The target is CGSHiGG_04185, a UPF0225 protein from Haemophilus influenzae: MSEISTALSEDCPCQSSHHYADCCGKFHLRQAFPETAEQLMRSRYTAYVLKNIPYIVVTTVPSQQTLLKPRLLQEWADNTTWLGLEILKTESLTKTQSAVEFKAIFQGEECEQAHQERSIFVKIEDRWYFVDPTVSLPTMKQPCVCGSGKKFKHCCGGFL

The starting design is a 64-residue minibinder: MKILKRLLRRFRKKYPGKLSIYFYIKLYEFYKEYKKRNGEVNESELEKEFRKMAKEYLKRYRRR

The two are predicted to dock like this:
């Protein structure tokens, strides 16, 4: 992608104070994998800035990936100019689930606006994934989206 | 698109920190389908539908 190639020589959009190549870029190029939910969250933010929707898809919980609408995500990314990211809080909820609360700044029609969110992430086979709260979630009694075999309400669903 | 952006701004103000970016993307999807079906956008009617969607979402994922 030409946007990724150009960004390799620049500071990372996630505002970690590292160059893109040494921060989110290595994850986008699959040279390494995020070791924490925060690293994953930063890399997904940067993916939206660079309009790298394939990265958004492959880093969503596997059971949800085929339910995403990549064209819709692309349109949203194309119509949003992100301006900055601030990590407000990180929480280790269990050994395999973490929350990241963040504030992302984007360009509104008249002024900068902020989006604040608490996102849930789950580690599956040593890889972190985003749990999409809007994509066809199981009922609270059905198995969790993470593949643990636990009921959703006693697993990822309890933290959403 | 002006109507959509105005409504999304209202929702960000009304539900600060409570709605995922992916929920806003679903509002955008709804807007697109609404506009296709109806041609023109009635802001009051669209806001009513968005409120229903937000209430259902928030009922599922309570903050506290």
């Amino acid at each position: 992608m030409s946007e990724i190639s150009t960004a390799l020589s620049e500071d990372c959009p996630c505002q970690s104070s590292h160059h893109y190549a040494d921060c989110c870029g290595k994850f986008h190029l699959r040279q390494a994998f995020p070791e924490t939910a925060e690293q994953l969250m930063r890399s997904r933010y940067t993916a939206y800035v660079l309009k790298n929707i394939p990265y958004i898809v492959v880093t969503t919980v596997p059971s949800q990936q085929t339910l995403l609408k990549p064209r819709l995500l692309q349109e949203w990314a194309d119509n949003t100019t992100w301006l900055g990211l601030e990590i407000l809080k990180t929480e280790s909820l269990t050994k395999t689930q973490s929350a990241v609360e963040f504030k992302a700044i984007f360009q509104g029609e008249e002024c900068e606006q902020a989006h604040q969110e608490r996102s849930i992430f789950v580690k599956i086979e040593d890889r972190w994934y985003f749990v999409d709260p809007t994509v066809s979630l199981p009922t609270m009694k059905q198995p969790c989206v993470c593949g643990s075999g636990k009921k959703f309400k006693h697993c990822c669903g309890g933290f959403l | 698109m002006k109507i959509l952006k105005r409504l999304l701004r209202r929702f960000r103000k009304k539900y600060p920190g409570k709605l995922s970016i992916y929920f806003y993307i679903k509002l955008y999807e709804f807007y697109k389908e609404y506009k296709k079906r109806n041609g023109e956008v009635n802001e009051s009617e669209l806001e009513k539908e968005f409120r229903k969607m937000a209430k259902e979402y928030l009922k599922r994922y309570r903050r506290r």

The target site spans a helical face bearing Leu72, Glu75 and Trp76, strands carrying Phe106, Gln113, His115 and Glu117, and a loop running through Asp132, Pro133 and Thr134. The binder's second helix touches all three regions. Its first helix reaches target Trp76, Phe106 and Gln113, and its third lies against the loop.

All structures and outcomes here are computed, so experiments might show something different.

## Tyr22 to Ser

Will changing Tyr22 to Ser let the binder engage the target more strongly?

Prediction: Yes, more strongly. This mutant becomes the parent sequence, the design against which new mutants are judged.

In the binder's second helix, Tyr22 hydrogen-bonds to target Arg44 and Tyr48 and rests against Tyr48, Leu73, Phe130, Asp132 and Thr134. Serine gives up most of that, staying against target Thr134 and forming a hydrogen bond to Asp132. The large ring may be an awkward fit, however many neighbors it touches.

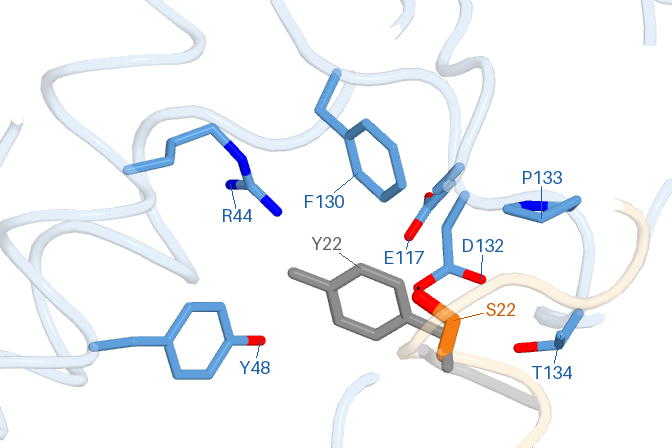
Binder Tyr22 to Ser, with the old side chain gray, the new one orange, and target residues including Arg44, Tyr48 and Asp132 blue. In every panel, a dashed line is a polar contact in that particular model; only those that persist from model to model count as bonds in the text.

## Arg64 to Gln

Weaker or stronger: the binder with Arg64 to Gln?

Prediction: Neither, and the parent sequence stays.

The replacement removes a positive charge from the binder's tail. Neither side chain makes lasting contact with the target, which probably explains the indifference.

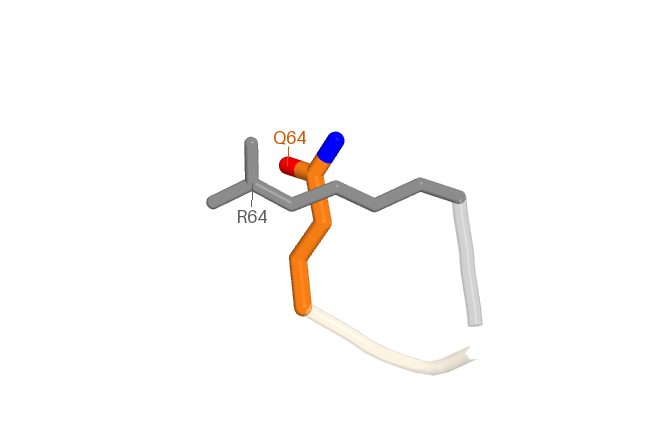
Binder Arg64 to Gln, with the old binder overlaid on the new pose and no target residue near enough to draw.

## Ile21 to Thr, Tyr28 to Ile, Tyr61 to Ile

What is the verdict on combining Ile21 to Thr, Tyr28 to Ile and Tyr61 to Ile?

Prediction: Highly detrimental. None is kept.

In the second helix, Thr21 trades isoleucine's packing against target Trp82 and His115 for contact with Trp76 and hydrogen bonds to His115 and Glu117. Ile28 still meets target Trp76 but loses Leu72 and Glu75. In the third helix, Ile61 retains only target Leu160, giving up Leu137 and Pro133, including a hydrogen bond to the proline's backbone. Thinner packing in several places plausibly causes the drop, but no single replacement can be blamed.

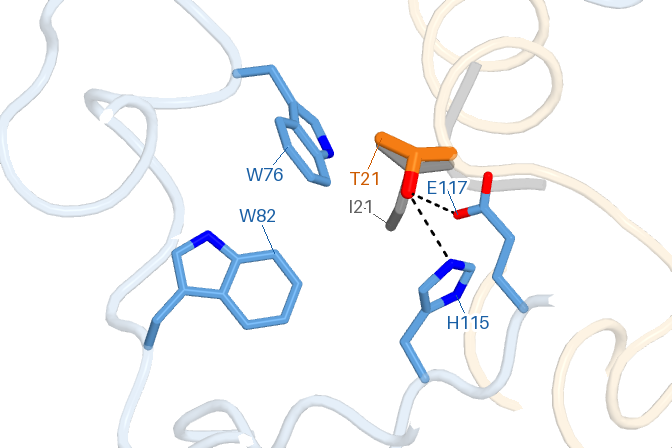
Binder Ile21 to Thr beside target Trp76, Trp82, His115 and Glu117.

## Tyr24 to Phe, Tyr28 to Leu, Arg64 to Gln

Does the mutant with Tyr24 to Phe, Tyr28 to Leu and Arg64 to Gln outperform the parent sequence?

Prediction: It does, slightly, and all three replacements carry forward.

Phe24 sits against target Trp76 and His115, just as tyrosine does. Leu28 loses a hydrogen bond to target Glu75 but preserves the packing against Leu72, Glu75 and Trp76, while Gln64 stays free. Both second-helix positions seem to manage with nonpolar surface and no hydroxyl, although their separate effects are unknown.

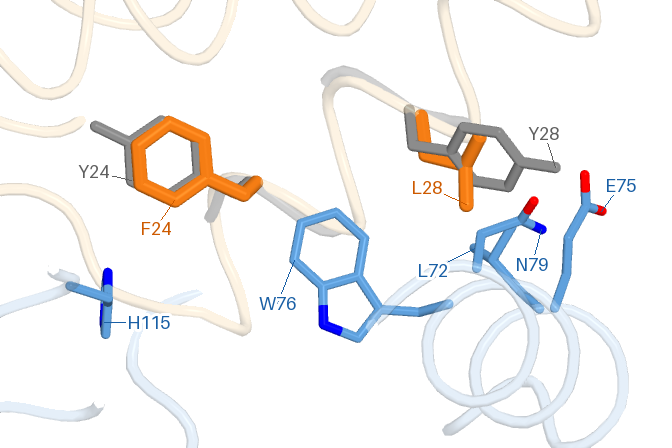
Binder Tyr28 to Leu and Tyr24 to Phe with target Leu72, Glu75, Trp76 and His115.

## Tyr57 to Phe

Will Tyr57 to Phe give the binder a stronger hold?

Prediction: No, a weaker one. The parent sequence keeps its tyrosine.

Either ring in this third-helix position lies against target Pro133 and Thr134, so local contacts do not explain the decline. The effect may be indirect: among other shifts, binder Ser22 loses its hydrogen bond to target Asp132.

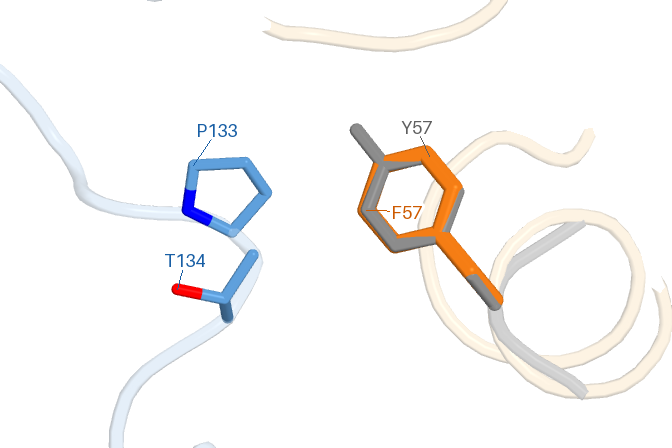
Binder Tyr57 to Phe next to target Pro133 and Thr134.

## Arg9 to Ser

Is binding weaker or stronger with Arg9 to Ser?

Prediction: Neither, so the replacement is left behind.

From the first helix, Arg9 leans on target Gln113, which the much shorter serine only grazes. That contact appears to contribute little.

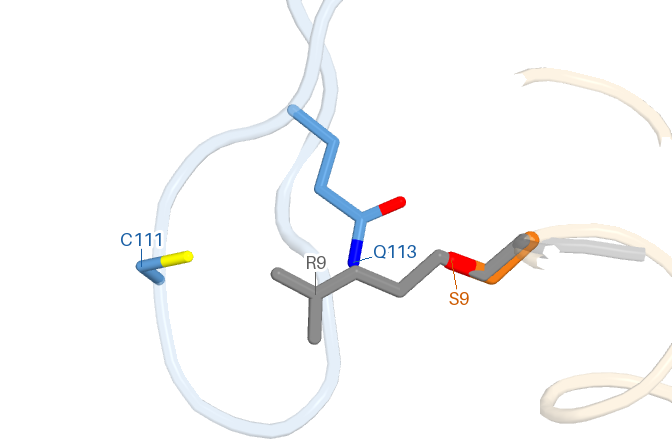
Binder Arg9 to Ser near target Cys111 and Gln113.

## Ser20 to His

What is the verdict on Ser20 to His?

Prediction: Detrimental. Serine stays.

Ser20, in the loop leading into the binder's second helix, touches target Glu117. Histidine hydrogen-bonds to target Glu117 and Ser119 and also reaches Phe130 and Pro133. However, contacts disappear elsewhere, including that of binder Ile25 with target Leu72. Making room for the ring may nudge the binder out of a better overall position.

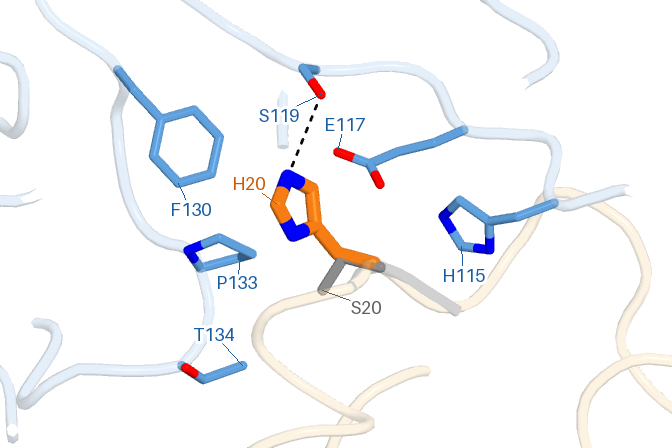
Binder Ser20 to His among target Glu117, Ser119, Phe130 and Pro133.

## Asn42 to Asp, Arg63 to Lys

Does pairing Asn42 to Asp with Arg63 to Lys beat the parent sequence?

Prediction: No, the two are on par, and the parent sequence stands.

Binder loop position 42 has no stable contact with the target in either form. In the tail, Lys63 finds a hydrogen bond to the backbone of target Gly158 that arginine lacks, while binder Tyr61 slips off target Leu160. These shifts bring no apparent net benefit.

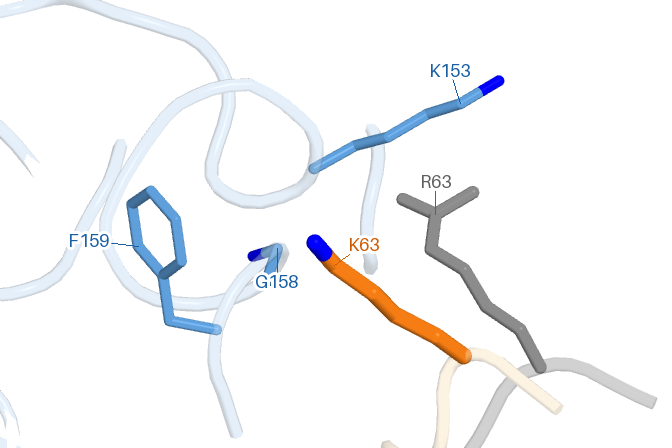
Binder Arg63 to Lys with target Lys153, Gly158 and Phe159.

## Glu29 to Tyr, Arg60 to Val

Will Glu29 to Tyr and Arg60 to Val make the binder engage more strongly?

Prediction: No, less strongly. Both are dropped.

Glu29, in the second helix, forms a salt bridge with target Lys69 and lies against Lys69 and Leu72. Tyrosine preserves the packing but cannot pair charges. Third-helix position 60 merely brushes the target, at Leu137 before and Met140 after. The lost salt bridge is the likelier cause, though neither replacement is tested alone.

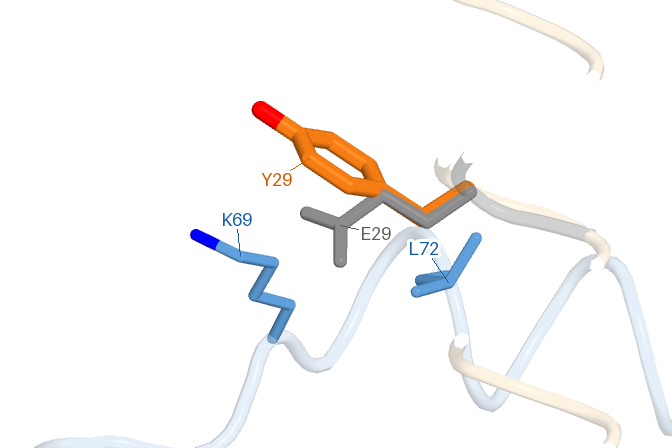
Binder Glu29 to Tyr beside target Lys69 and Leu72.

## Arg9 to Ser, Ser22 to Asp

Weaker or stronger: the binder with Arg9 to Ser and Ser22 to Asp?

Prediction: Neither. The parent sequence is unchanged.

Ser9 again hardly reaches target Gln113. Asp22 loses serine's hydrogen bond to target Asp132 and puts a negative charge near Glu117 and Asp132. It also keeps contact with target Pro133 and Thr134 and adds packing against Phe130 and Asp132, which may offset the repulsion. Since serine also beats tyrosine here, compactness may matter more than a particular hydrogen bond.

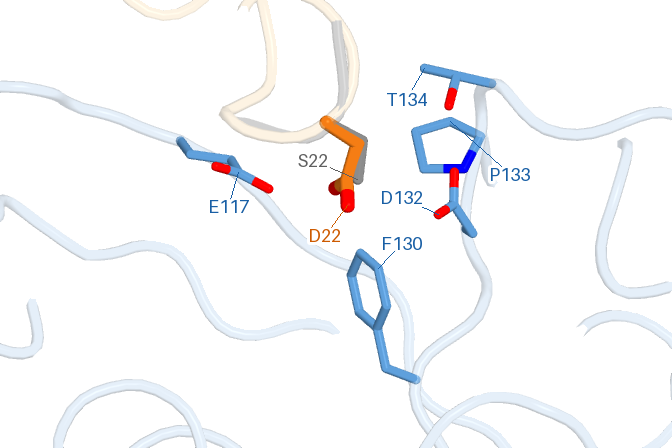
Binder Ser22 to Asp among target Glu117, Phe130, Asp132, Pro133 and Thr134.

## Arg12 to Tyr, Arg60 to Lys

What is the verdict on Arg12 to Tyr with Arg60 to Lys?

Prediction: Detrimental by a wide margin. Neither is adopted.

Arg12, in the first helix, rests on target Phe106 and hydrogen-bonds to Gln113. Tyrosine touches target Phe106 and His115 but has neither that bond nor the charge. Lys60 remains peripheral, skimming target Met140 instead of Leu137.

Suspicion falls on position 12, without proof. The same hydrogen bond vanishes harmlessly in the Arg9 to Ser mutant, so arginine's charge or flexible shape may be what counts.

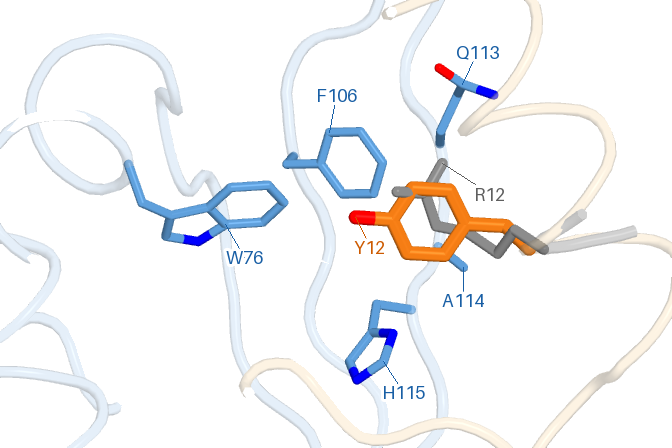
Binder Arg12 to Tyr with target Trp76, Phe106, Gln113 and His115.

## Leu8 to Met, Arg9 to Ser, Arg63 to Lys

Does the mutant with Leu8 to Met, Arg9 to Ser and Arg63 to Lys outperform the parent sequence?

Prediction: No, it performs about equally and is not retained.

In the first helix, methionine takes over leucine's contact with target Trp76, one nonpolar side chain standing in for another. Ser9 replaces arginine's packing against target Gln113 with a hydrogen bond, and position 63 stays unengaged. The helix keeps its main partners, consistent with the even result.

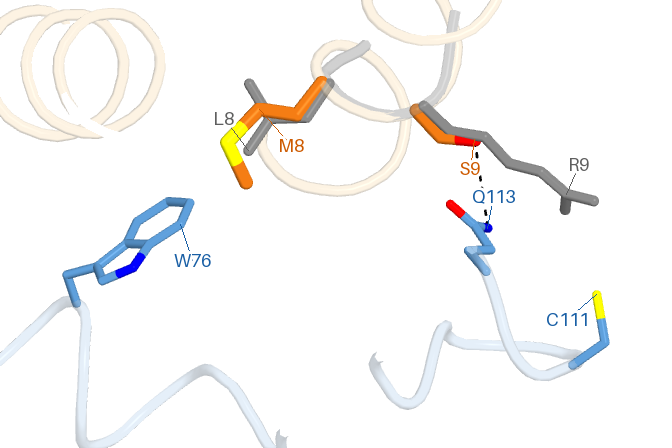
Binder Arg9 to Ser and Leu8 to Met near target Trp76, Cys111 and Gln113.

## Phe24 to Met, Tyr57 to Phe

Will Phe24 to Met and Tyr57 to Phe let the binder hold on more strongly?

Prediction: No, about as strongly. The parent sequence remains.

Met24 keeps target Trp76 but loses His115, and Phe57 keeps target Pro133 but loses Thr134. Tyr57 to Phe is unfavorable alone, so its cost seems to depend on context. The contacts offer no clear reason why this pair breaks even.

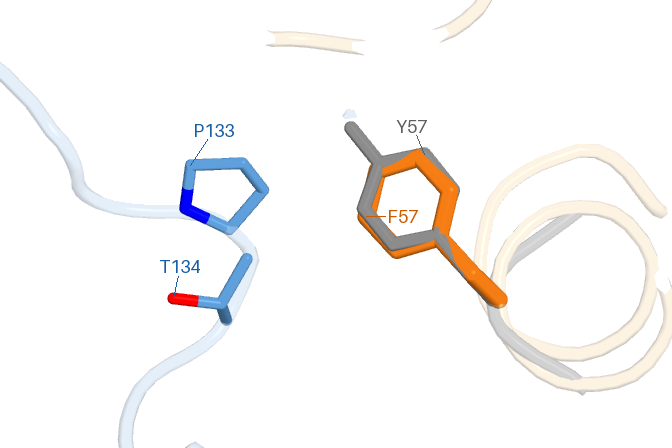
Binder Tyr57 to Phe alongside target Pro133 and Thr134.

## Ile21 to Gln, Arg63 to Lys

Is binding weaker or stronger with Ile21 to Gln and Arg63 to Lys?

Prediction: Slightly stronger. This mutant becomes the parent sequence.

Ile21 nestles against target Trp76, Trp82 and His115. Glutamine instead lies against target Tyr48 and Trp76 and hydrogen-bonds to the tryptophan. Its backbone keeps a hydrogen bond to target Glu117 and adds one to His115. Position 63 has no lasting contact before or after, so the gain probably comes from Gln21, whose amide offers a polar partner among aromatic rings. No mutant isolates it, however.

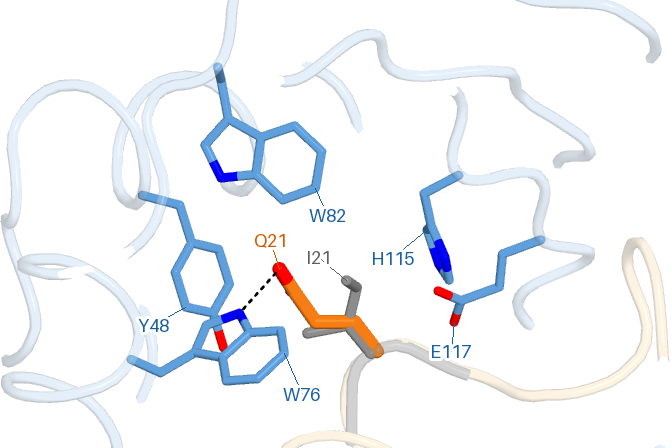
Binder Ile21 to Gln among target Tyr48, Trp76, Trp82, His115 and Glu117.

## Lys63 to His

What is the verdict on Lys63 to His?

Prediction: Neutral. Lysine stays.

Lysine has no settled partner, and histidine only skims target Arg118 and Leu160. Again, the binder's tail seems to matter little.

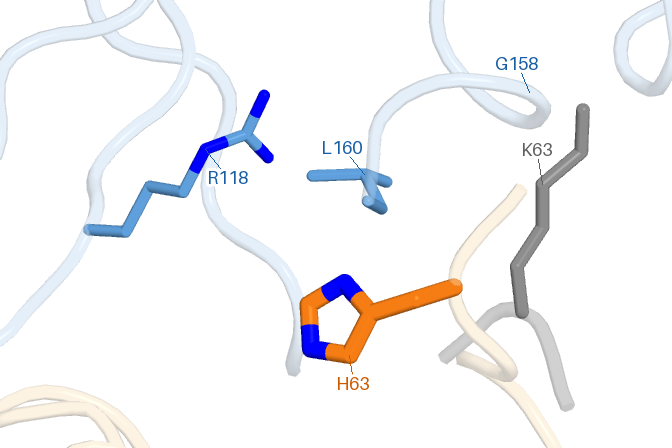
Binder Lys63 to His near target Arg118, Gly158 and Leu160.

## What this target wants

The best design overall is: MKILKRLLRRFRKKYPGKLSQSFFIKLLEFYKEYKKRNGEVNESELEKEFRKMAKEYLKRYRKQ

It carries Ile21 to Gln, Tyr22 to Ser, Tyr24 to Phe, Tyr28 to Leu, Arg63 to Lys and Arg64 to Gln. It is predicted to bind far better than the starting design, and its interface is modelled with confidence.

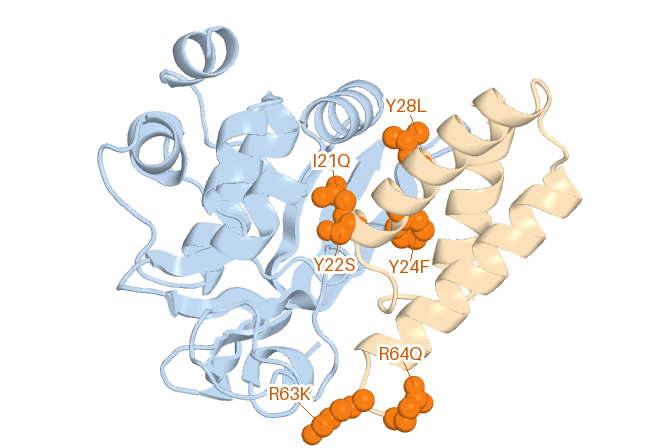
The whole final complex, with the target pale blue, the binder pale orange and side chains that differ from the start as orange spheres.

The predictions favor an interface centered on the binder's second helix. Nonpolar Phe24, Ile25 and Leu28, joined by Leu8 from the first helix, gather around target Trp76. Glutamine appears to suit position 21, where it can both pack and hydrogen-bond. Position 22 does best with a compact residue such as serine beside target Asp132, and position 29 seems to want an acid facing target Lys69.

On the flanks, the predictions favor keeping binder Arg12 against target Phe106, and binder Tyr57 and Tyr61 along the target's loops, although the evidence for positions 12 and 61 comes from combined replacements. Binder positions 9, 42, 63 and 64 tolerate the changes tried.

The predictions discourage rings at binder positions 20 and 22, trading the charged residues at 12 or 29 for tyrosine, and thinning the packing at several positions at once.